The site on dTDP-glucose pyrophosphorylase from Lactobacillales posed a mixed chemical problem. A binder had to cover a strip of alanine, methionine, proline and valine on a helical face while accommodating the charged and polar groups around it and in a nearby loop.

Target sequence: MTEIVIPLTAFILPMKKQGKMRLVKMTLNNWIMIHGMRAGRMIANKRKHQIQAKIMPLVDQAMVDGLAPIGAKTKFKFDWYLPDRRTDLDNWTFTHKFIFDAFQASSVRGQVFMPNDNLNFVVATYDDFRGIDKDNPRVEINWEN

Starting minibinder, 63 residues: MNVSFKRLGKIKKLAKNLNKEDALKLYERYLSIYEKNGETPEEKEVLKIIKKLVKEYEEYVNS

Predicted starting complex, target first:
């Protein structure tokens, strides 16, 4: 079994923007904007932890259910079911950052899910836009090594 | 530090970045994970702490 499914709502967080509370996608362009704000590094750290809080339990639960840790020389496939067409795929693929961070943070019974995200472990990432799914926006992640 | 208590520390750090309703949901999720999977003495101690945190946050959310 080599699949994890992450709802894209994990990357969509409420933020105050121009005096109003907005749902903001934590994709590349918005992430750059956050770092340009006053206290942007602190804001970004908070958002990163909020995202990790949504992903890490999913990975931990999958490991409890029998998912094996990531091995060396792994090739990852990301299949994207997007909520709308307003945000380009390359902006969404930035979220690999949050996904791999959560993979490295997750562990069960003393086994870390992903030892590291360097070139000894991650040797390829493939991203496909699979379509729009407004009711269940998600990324389906599969791998092989 | 024991891996189970290191994990508890991480879970608490994540919860501190959430509103009280979402922090409760996080602790409830980990309560379920540890109930299903906590067999070592250390994991049983972490489970006890998570149970207390869920109870505390239930009161916090409902106050």
């Amino acid at each position: 079994m080599t699949e994890i499914v992450i709802p894209l709502t994990a990357f969509i967080l409420p933020m105050k923007k121009q005096g109003k509370m907005r749902l903001v996608k934590m994709t590349l362009n918005n992430w750059i904007m956050i770092h340009g704000m006053r206290a942007g590094r602190m804001i970004a750290n908070k958002r990163k932890h909020q995202i990790q809080a949504k992903i890490m339990p999913l990975v931990d639960q999958a490991m409890v259910d029998g998912l094996a840790p990531i091995g060396a020389k792994t090739k990852f496939k990301f299949d994207w079911y997007l909520p709308d067409r307003r945000t380009d795929l390359d902006n969404w693929t930035f979220t690999h950052k949050f996904i791999f961070d959560a993979f490295q943070a997750s562990s069960v019974r003393g086994q870390v899910f992903m030892p590291n995200d360097n070139l000894n472990f991650v040797v390829a990432t493939y991203d496909d836009f699979r379509g729009i799914d407004k009711d269940n926006p998600r990324v389906e992640i599969n791998w092989e090594n | 530090m024991n891996v189970s208590f290191k994990r508890l520390g991480k879970i608490k750090k994540l919860a501190k970045n959430l509103n009280k309703e979402d922090a409760l949901k996080l602790y409830e999720r980990y309560l379920s994970i540890y109930e299903k999977n906590g067999e070592t003495p250390e994991e049983k101690e972490v489970l006890k702490i998570i149970k207390k945190l869920v109870k505390e946050y239930e009161e916090y959310v409902n106050s």

All structures and binding outcomes here were computed by a predictive model, not measured. Each variant was built from, and compared with, the best design so far, called the parent.

## Arg7 to Asp, Lys10 to Glu

In the binder's first helix, Arg7 formed a salt bridge with target Asp60 and hydrogen-bonded to target Ser107, while Lys10 lay against target Met56. The two mutations seemed to leave predicted affinity far lower. No reliable pose emerged. Placing acids near target Asp60 probably caused repulsion, though their effects were not separated.

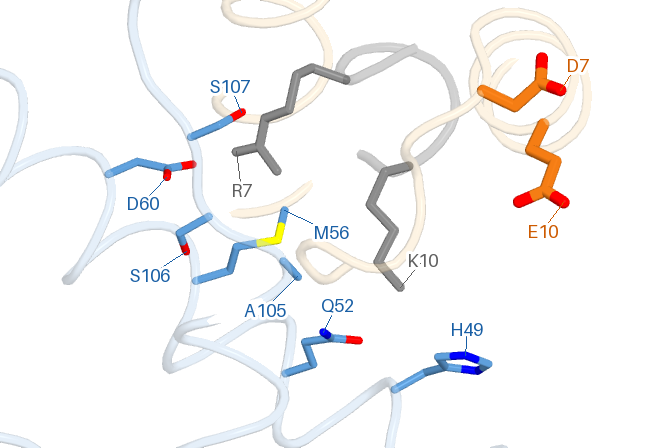
Arg7 to Asp and Lys10 to Glu laid onto the parent's pose, with old side chains gray, new ones orange and target residues, including Met56, Asp60 and Ser107, blue. Here and below, any dashes link polar atoms that lie close in one sampled model; the discussion ignores those that don't recur across predictions.

## Tyr30 to Glu

Tyr30, in the binder's second helix, rested on target Pro57 and Asp60 and hydrogen-bonded to the latter. With glutamate, the prediction was much weaker binding. The binder could not be placed with confidence, plausibly because a ring covering proline had given way to a carboxylate facing another carboxylate.

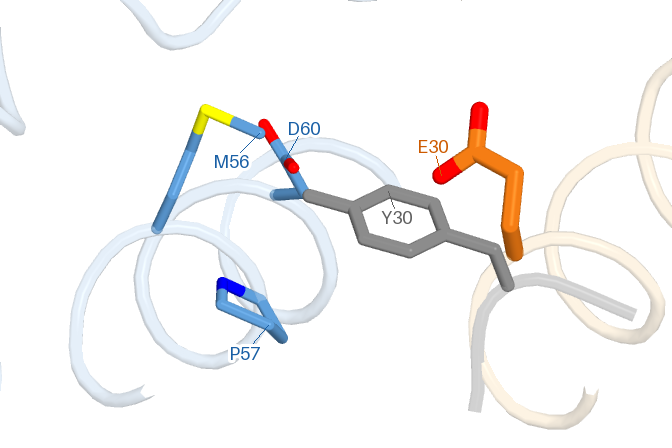
Tyr30 to Glu, with target Met56, Pro57 and Asp60.

## Asn37 to Ile, Glu45 to Lys

Second-helix Asn37 touched target Val64 and Arg109, hydrogen-bonding to the arginine; third-helix Glu45 had no steady contact. This variant showed far better predicted binding and became the parent.

Ile37 kept both neighbours, with a backbone hydrogen bond to target Arg109, while Lys45 still had no steady partner. Binder Leu26 now reached target Pro57, and binder Ile33 reached target Asp60. Isoleucine probably suited the valine better than an amide did, but neither mutation was tested alone.

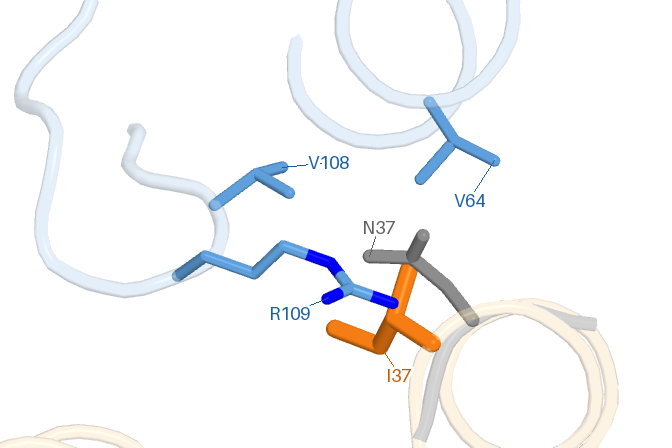
Asn37 to Ile, with target Val64, Val108 and Arg109.

## Arg7 to Trp, Glu43 to Tyr

In the new parent, Arg7 engaged target Met56, Asp60, Ser107 and the Ala105 backbone; third-helix Glu43 grazed target Arg109. Think of this pair as a predicted downgrade. Trp7 held only a hydrogen bond to target Asp60, and binder Lys10 lost its contacts. Tyr43 lay against target Arg109 and bonded to its backbone, apparently too little compensation.

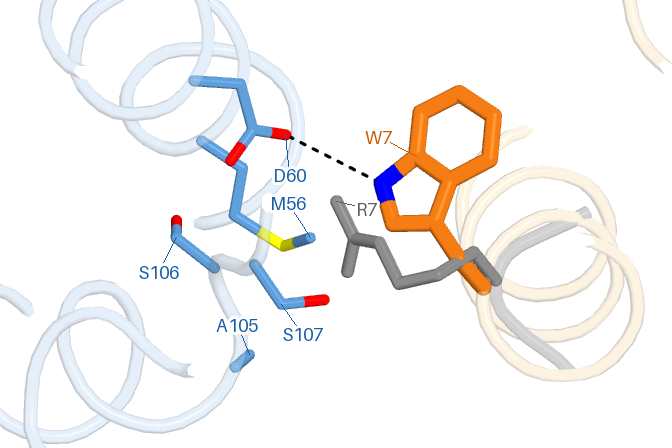
Arg7 to Trp, with target Met56, Asp60 and Ala105 through Ser107.

## Ile11 to Gly, Glu39 to Tyr

First-helix Ile11 only brushed target Met56, while Glu39, in a binder loop, formed a salt bridge with target Arg109. Together the mutations appeared to leave modelled affinity much lower. There was no dependable pose. Glycine may have destabilized the helix, and tyrosine could not replace the charge; either might have been responsible.

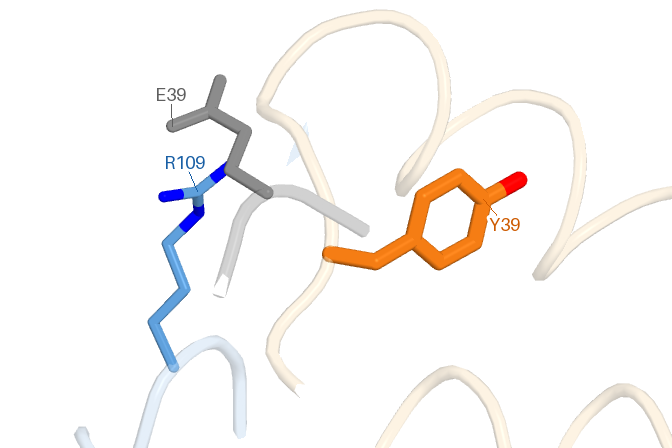
Glu39 to Tyr laid onto the parent's pose, with target Arg109.

## Tyr30 to Arg, Glu39 to Asp

Tyr30 covered target Met56, Pro57 and Asp60, and Glu39 paired with target Arg109. The computed verdict was binding greatly weakened relative to the parent. No convincing complex formed. Arginine might have paired with target Asp60, but probably could not pack like the ring, and the shorter acid may have fallen short of its partner.

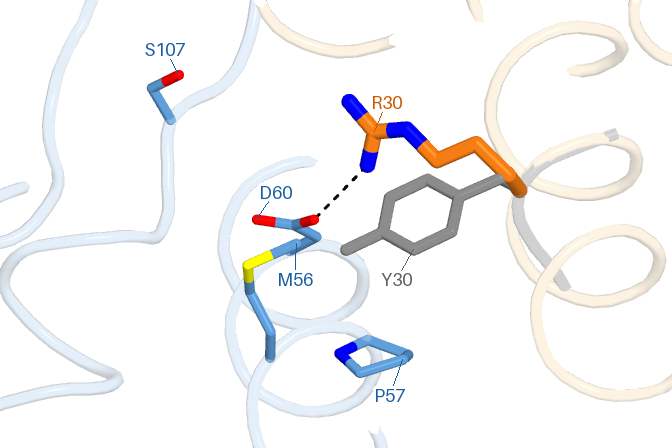
Tyr30 to Arg, with target Met56, Pro57, Asp60 and Ser107.

## Asn17 to Gly, Lys36 to Asn

Asn17, ending the first helix, touched target Lys46 and His49 and made a backbone hydrogen bond to target Gln50. Second-helix Lys36 leaned on target Val64. The variant showed far poorer predicted binding. Both replacements merely skimmed the target, suggesting that shorter side chains had loosened both ends of the interface.

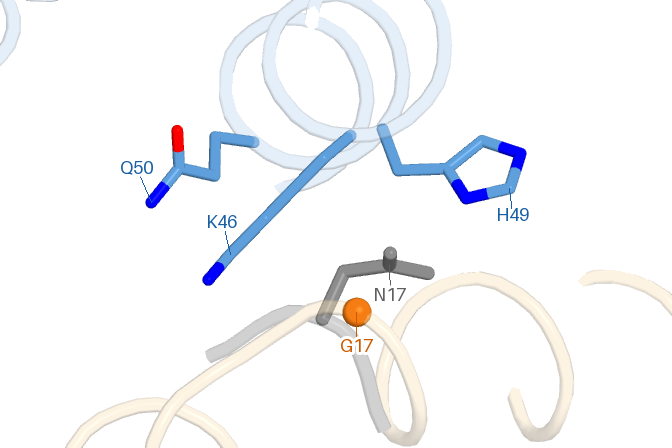
Asn17 to Gly, with target Lys46, His49 and Gln50.

## Leu14 to Phe, Glu39 to Leu

First-helix Leu14 nestled among target His49, Gln52, Ala53 and Met56, while Glu39 held target Arg109. These mutations amounted to a large predicted downgrade. Phe14 kept the same neighbours, but Leu39 made no steady contact, and binder Lys10 and Asn17 lost contacts. The lost salt bridge, a bulky ring nudging the helix, or both could explain it.

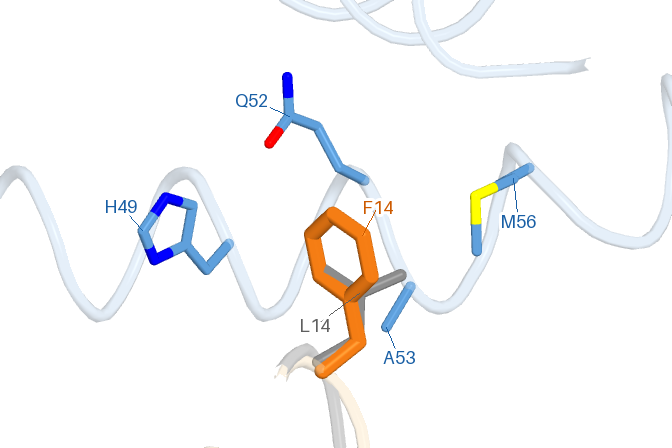
Leu14 to Phe, with target His49, Gln52, Ala53 and Met56.

## Arg7 to Gln

Arg7 linked target Met56 and Asp60 to the target's loop. Glutamine seemed to leave predicted affinity about where it was, and the parent was kept. The binder adopted a different pose, however, with Gln7 lightly touching target Ala53, Lys54 and Pro57. The tie therefore did not show that glutamine could do arginine's job.

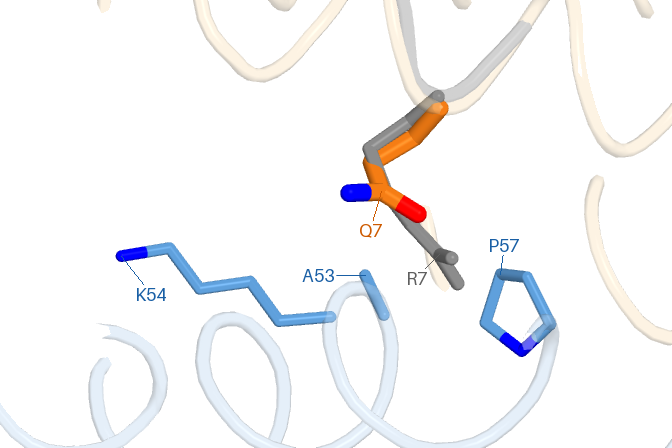
Arg7 to Gln, the parent laid onto the new pose, with target Ala53, Lys54 and Pro57.

## Arg7 to Phe

Here an aromatic ring replaced the arginine that paired with target Asp60. The prediction came out weaker than for the parent. The pose again changed, setting Phe7 against target Ala53 and Pro57. That nonpolar contact presumably did not repay what the original arrangement had offered.

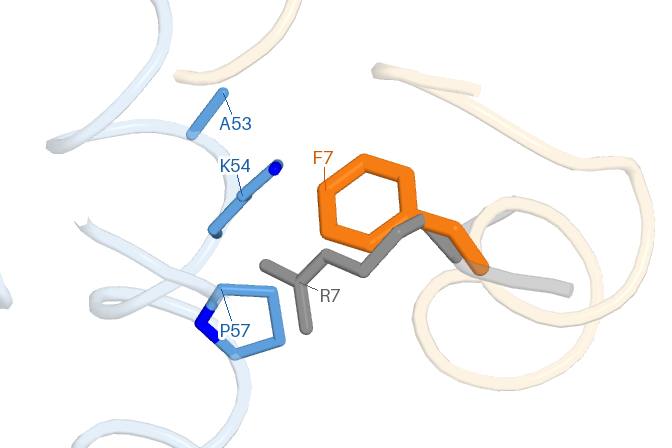
Arg7 to Phe, the parent laid onto the new pose, with target Ala53, Lys54 and Pro57.

## Arg7 to Pro, Leu14 to Arg

Arg7 held target Asp60 and the nearby loop, and Leu14 filled the patch around target Ala53. This variant showed poorer modelled binding. Pro7 had no lasting contact, while Arg14 hydrogen-bonded to target Gln52 but left target His49. Arginine's aliphatic stem may have partly mimicked leucine, whereas proline removed the salt bridge and possibly strained the helix.

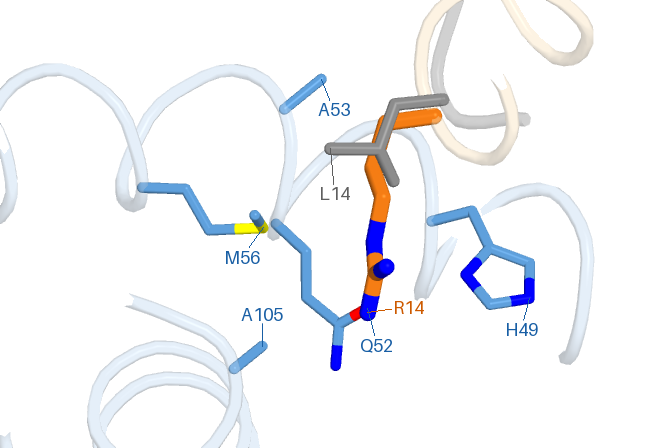
Leu14 to Arg, with target His49, Gln52, Ala53 and Met56.

## Leu14 to Glu

Leu14, seated among target His49, Gln52, Ala53 and Met56, was now changed alone. Consider glutamate a steep downgrade in predicted binding. It hydrogen-bonded to target His49 but lost target Ala53. Partly burying a charge on this patch probably cost more than the bond returned.

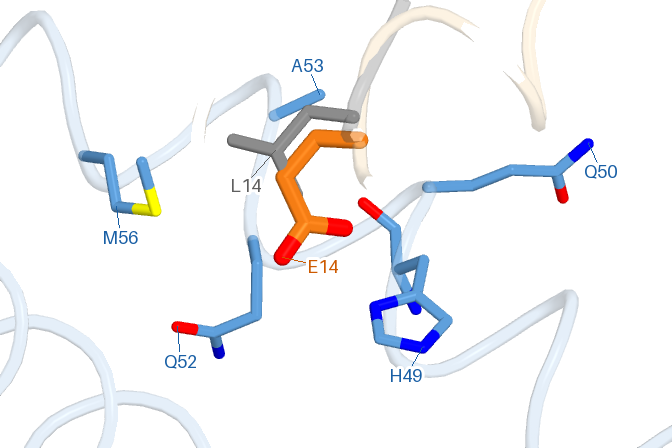
Leu14 to Glu, with target His49, Gln52, Ala53 and Met56.

## Arg29 to Met

Second-helix Arg29 lay against target Pro57. Methionine appeared to leave predicted affinity higher, and this variant became the parent. Met29 touched the same proline, so the contacts alone did not explain the gain. Perhaps it provided similar packing without the cost of desolvating a charge.

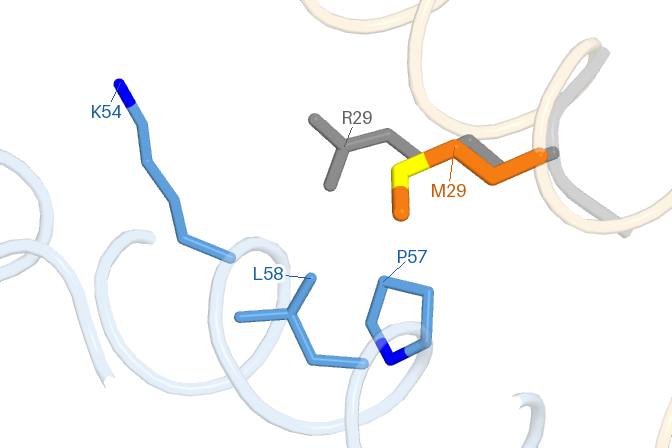
Arg29 to Met, with target Lys54, Pro57 and Leu58.

## Arg7 to Asp

In this parent, Arg7 touched target Met56 and Ser106, paired with target Asp60 and bonded to the target's Ala105 backbone. For aspartate, the computed call was greatly weakened binding. No trustworthy pose remained, consistent with repulsion from target Asp60 even with binder Lys10 intact.

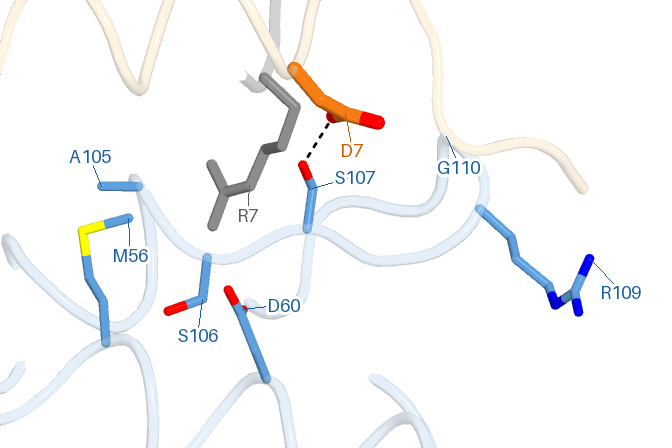
Arg7 to Asp, with target Met56, Asp60, Ala105 and Ser106.

## Arg7 to Leu

Leucine next replaced the same arginine beside target Met56 and Asp60. The variant showed far poorer predicted binding. It too lacked a reliable pose, suggesting that losing arginine's polar bonds could be costly without any repulsion. Why leucine fared worse than glutamine or phenylalanine had in the previous parent was unclear.

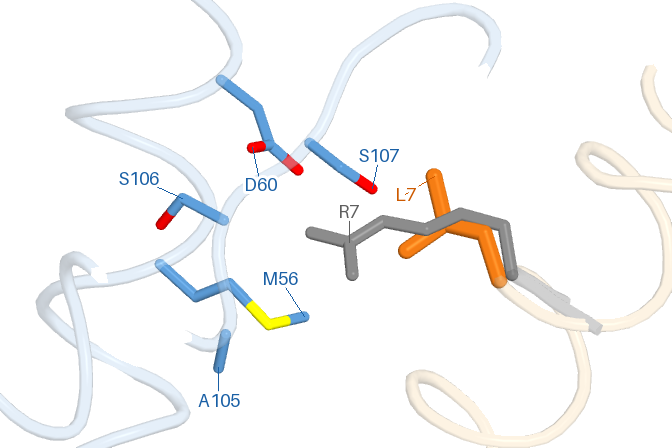
Arg7 to Leu laid onto the parent's pose, with target Met56, Asp60, Ala105 and Ser106.

## Leu14 to Met, Asn17 to Gln

Leu14 and Asn17 both touched target His49, with the leucine extending toward target Met56 and the asparagine toward target Lys46. Think of the pair as a downgrade in expected binding. Gln17 preserved asparagine's contacts, but Met14 lost target His49, and binder Arg7 and Tyr30 slipped off target Met56. The longer, more flexible side chains may have altered the helix's seating.

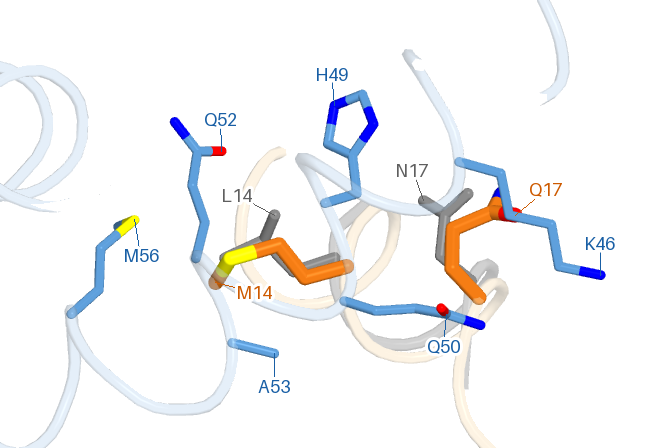
Leu14 to Met and Asn17 to Gln, with target Lys46, His49, Ala53 and Met56.

## What the predictions favored

The best design carried Arg29 to Met, Asn37 to Ile and Glu45 to Lys. It had a confidently modelled interface and was predicted to bind far better than the start.

Final sequence: MNVSFKRLGKIKKLAKNLNKEDALKLYEMYLSIYEKIGETPEEKKVLKIIKKLVKEYEEYVNS

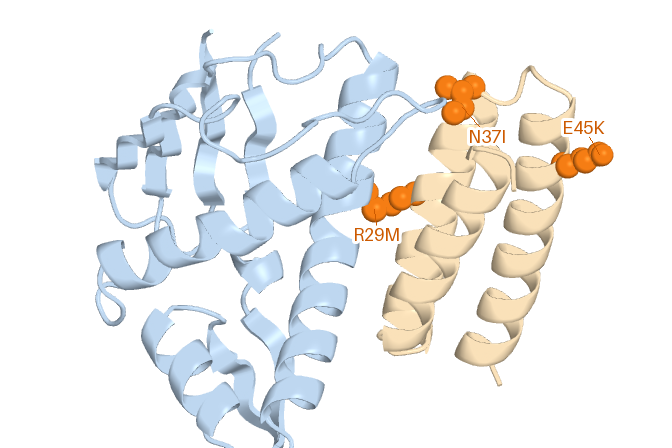
The final complex, target pale blue and binder pale orange, with side chains that differ from the start as orange spheres.

The predictions favored nonpolar side chains along the target's helical strip: leucine at binder position 14 against Ala53 and Met56, methionine at 29 against Pro57, and probably isoleucine at 37 against Val64. Binder Tyr30 supplied both a ring for packing and a hydrogen bond to target Asp60.

Around that core, they favored complementary polar groups: binder Arg7 for target Asp60 and the adjoining loop and, on the evidence of paired mutations only, binder Glu39 for target Arg109, with binder Asn17 and Lys36 at the ends. They disfavored acids at binder positions 7, 14 and 30, hydrophobic replacements for Arg7 and, less certainly, glycine or proline in the first helix.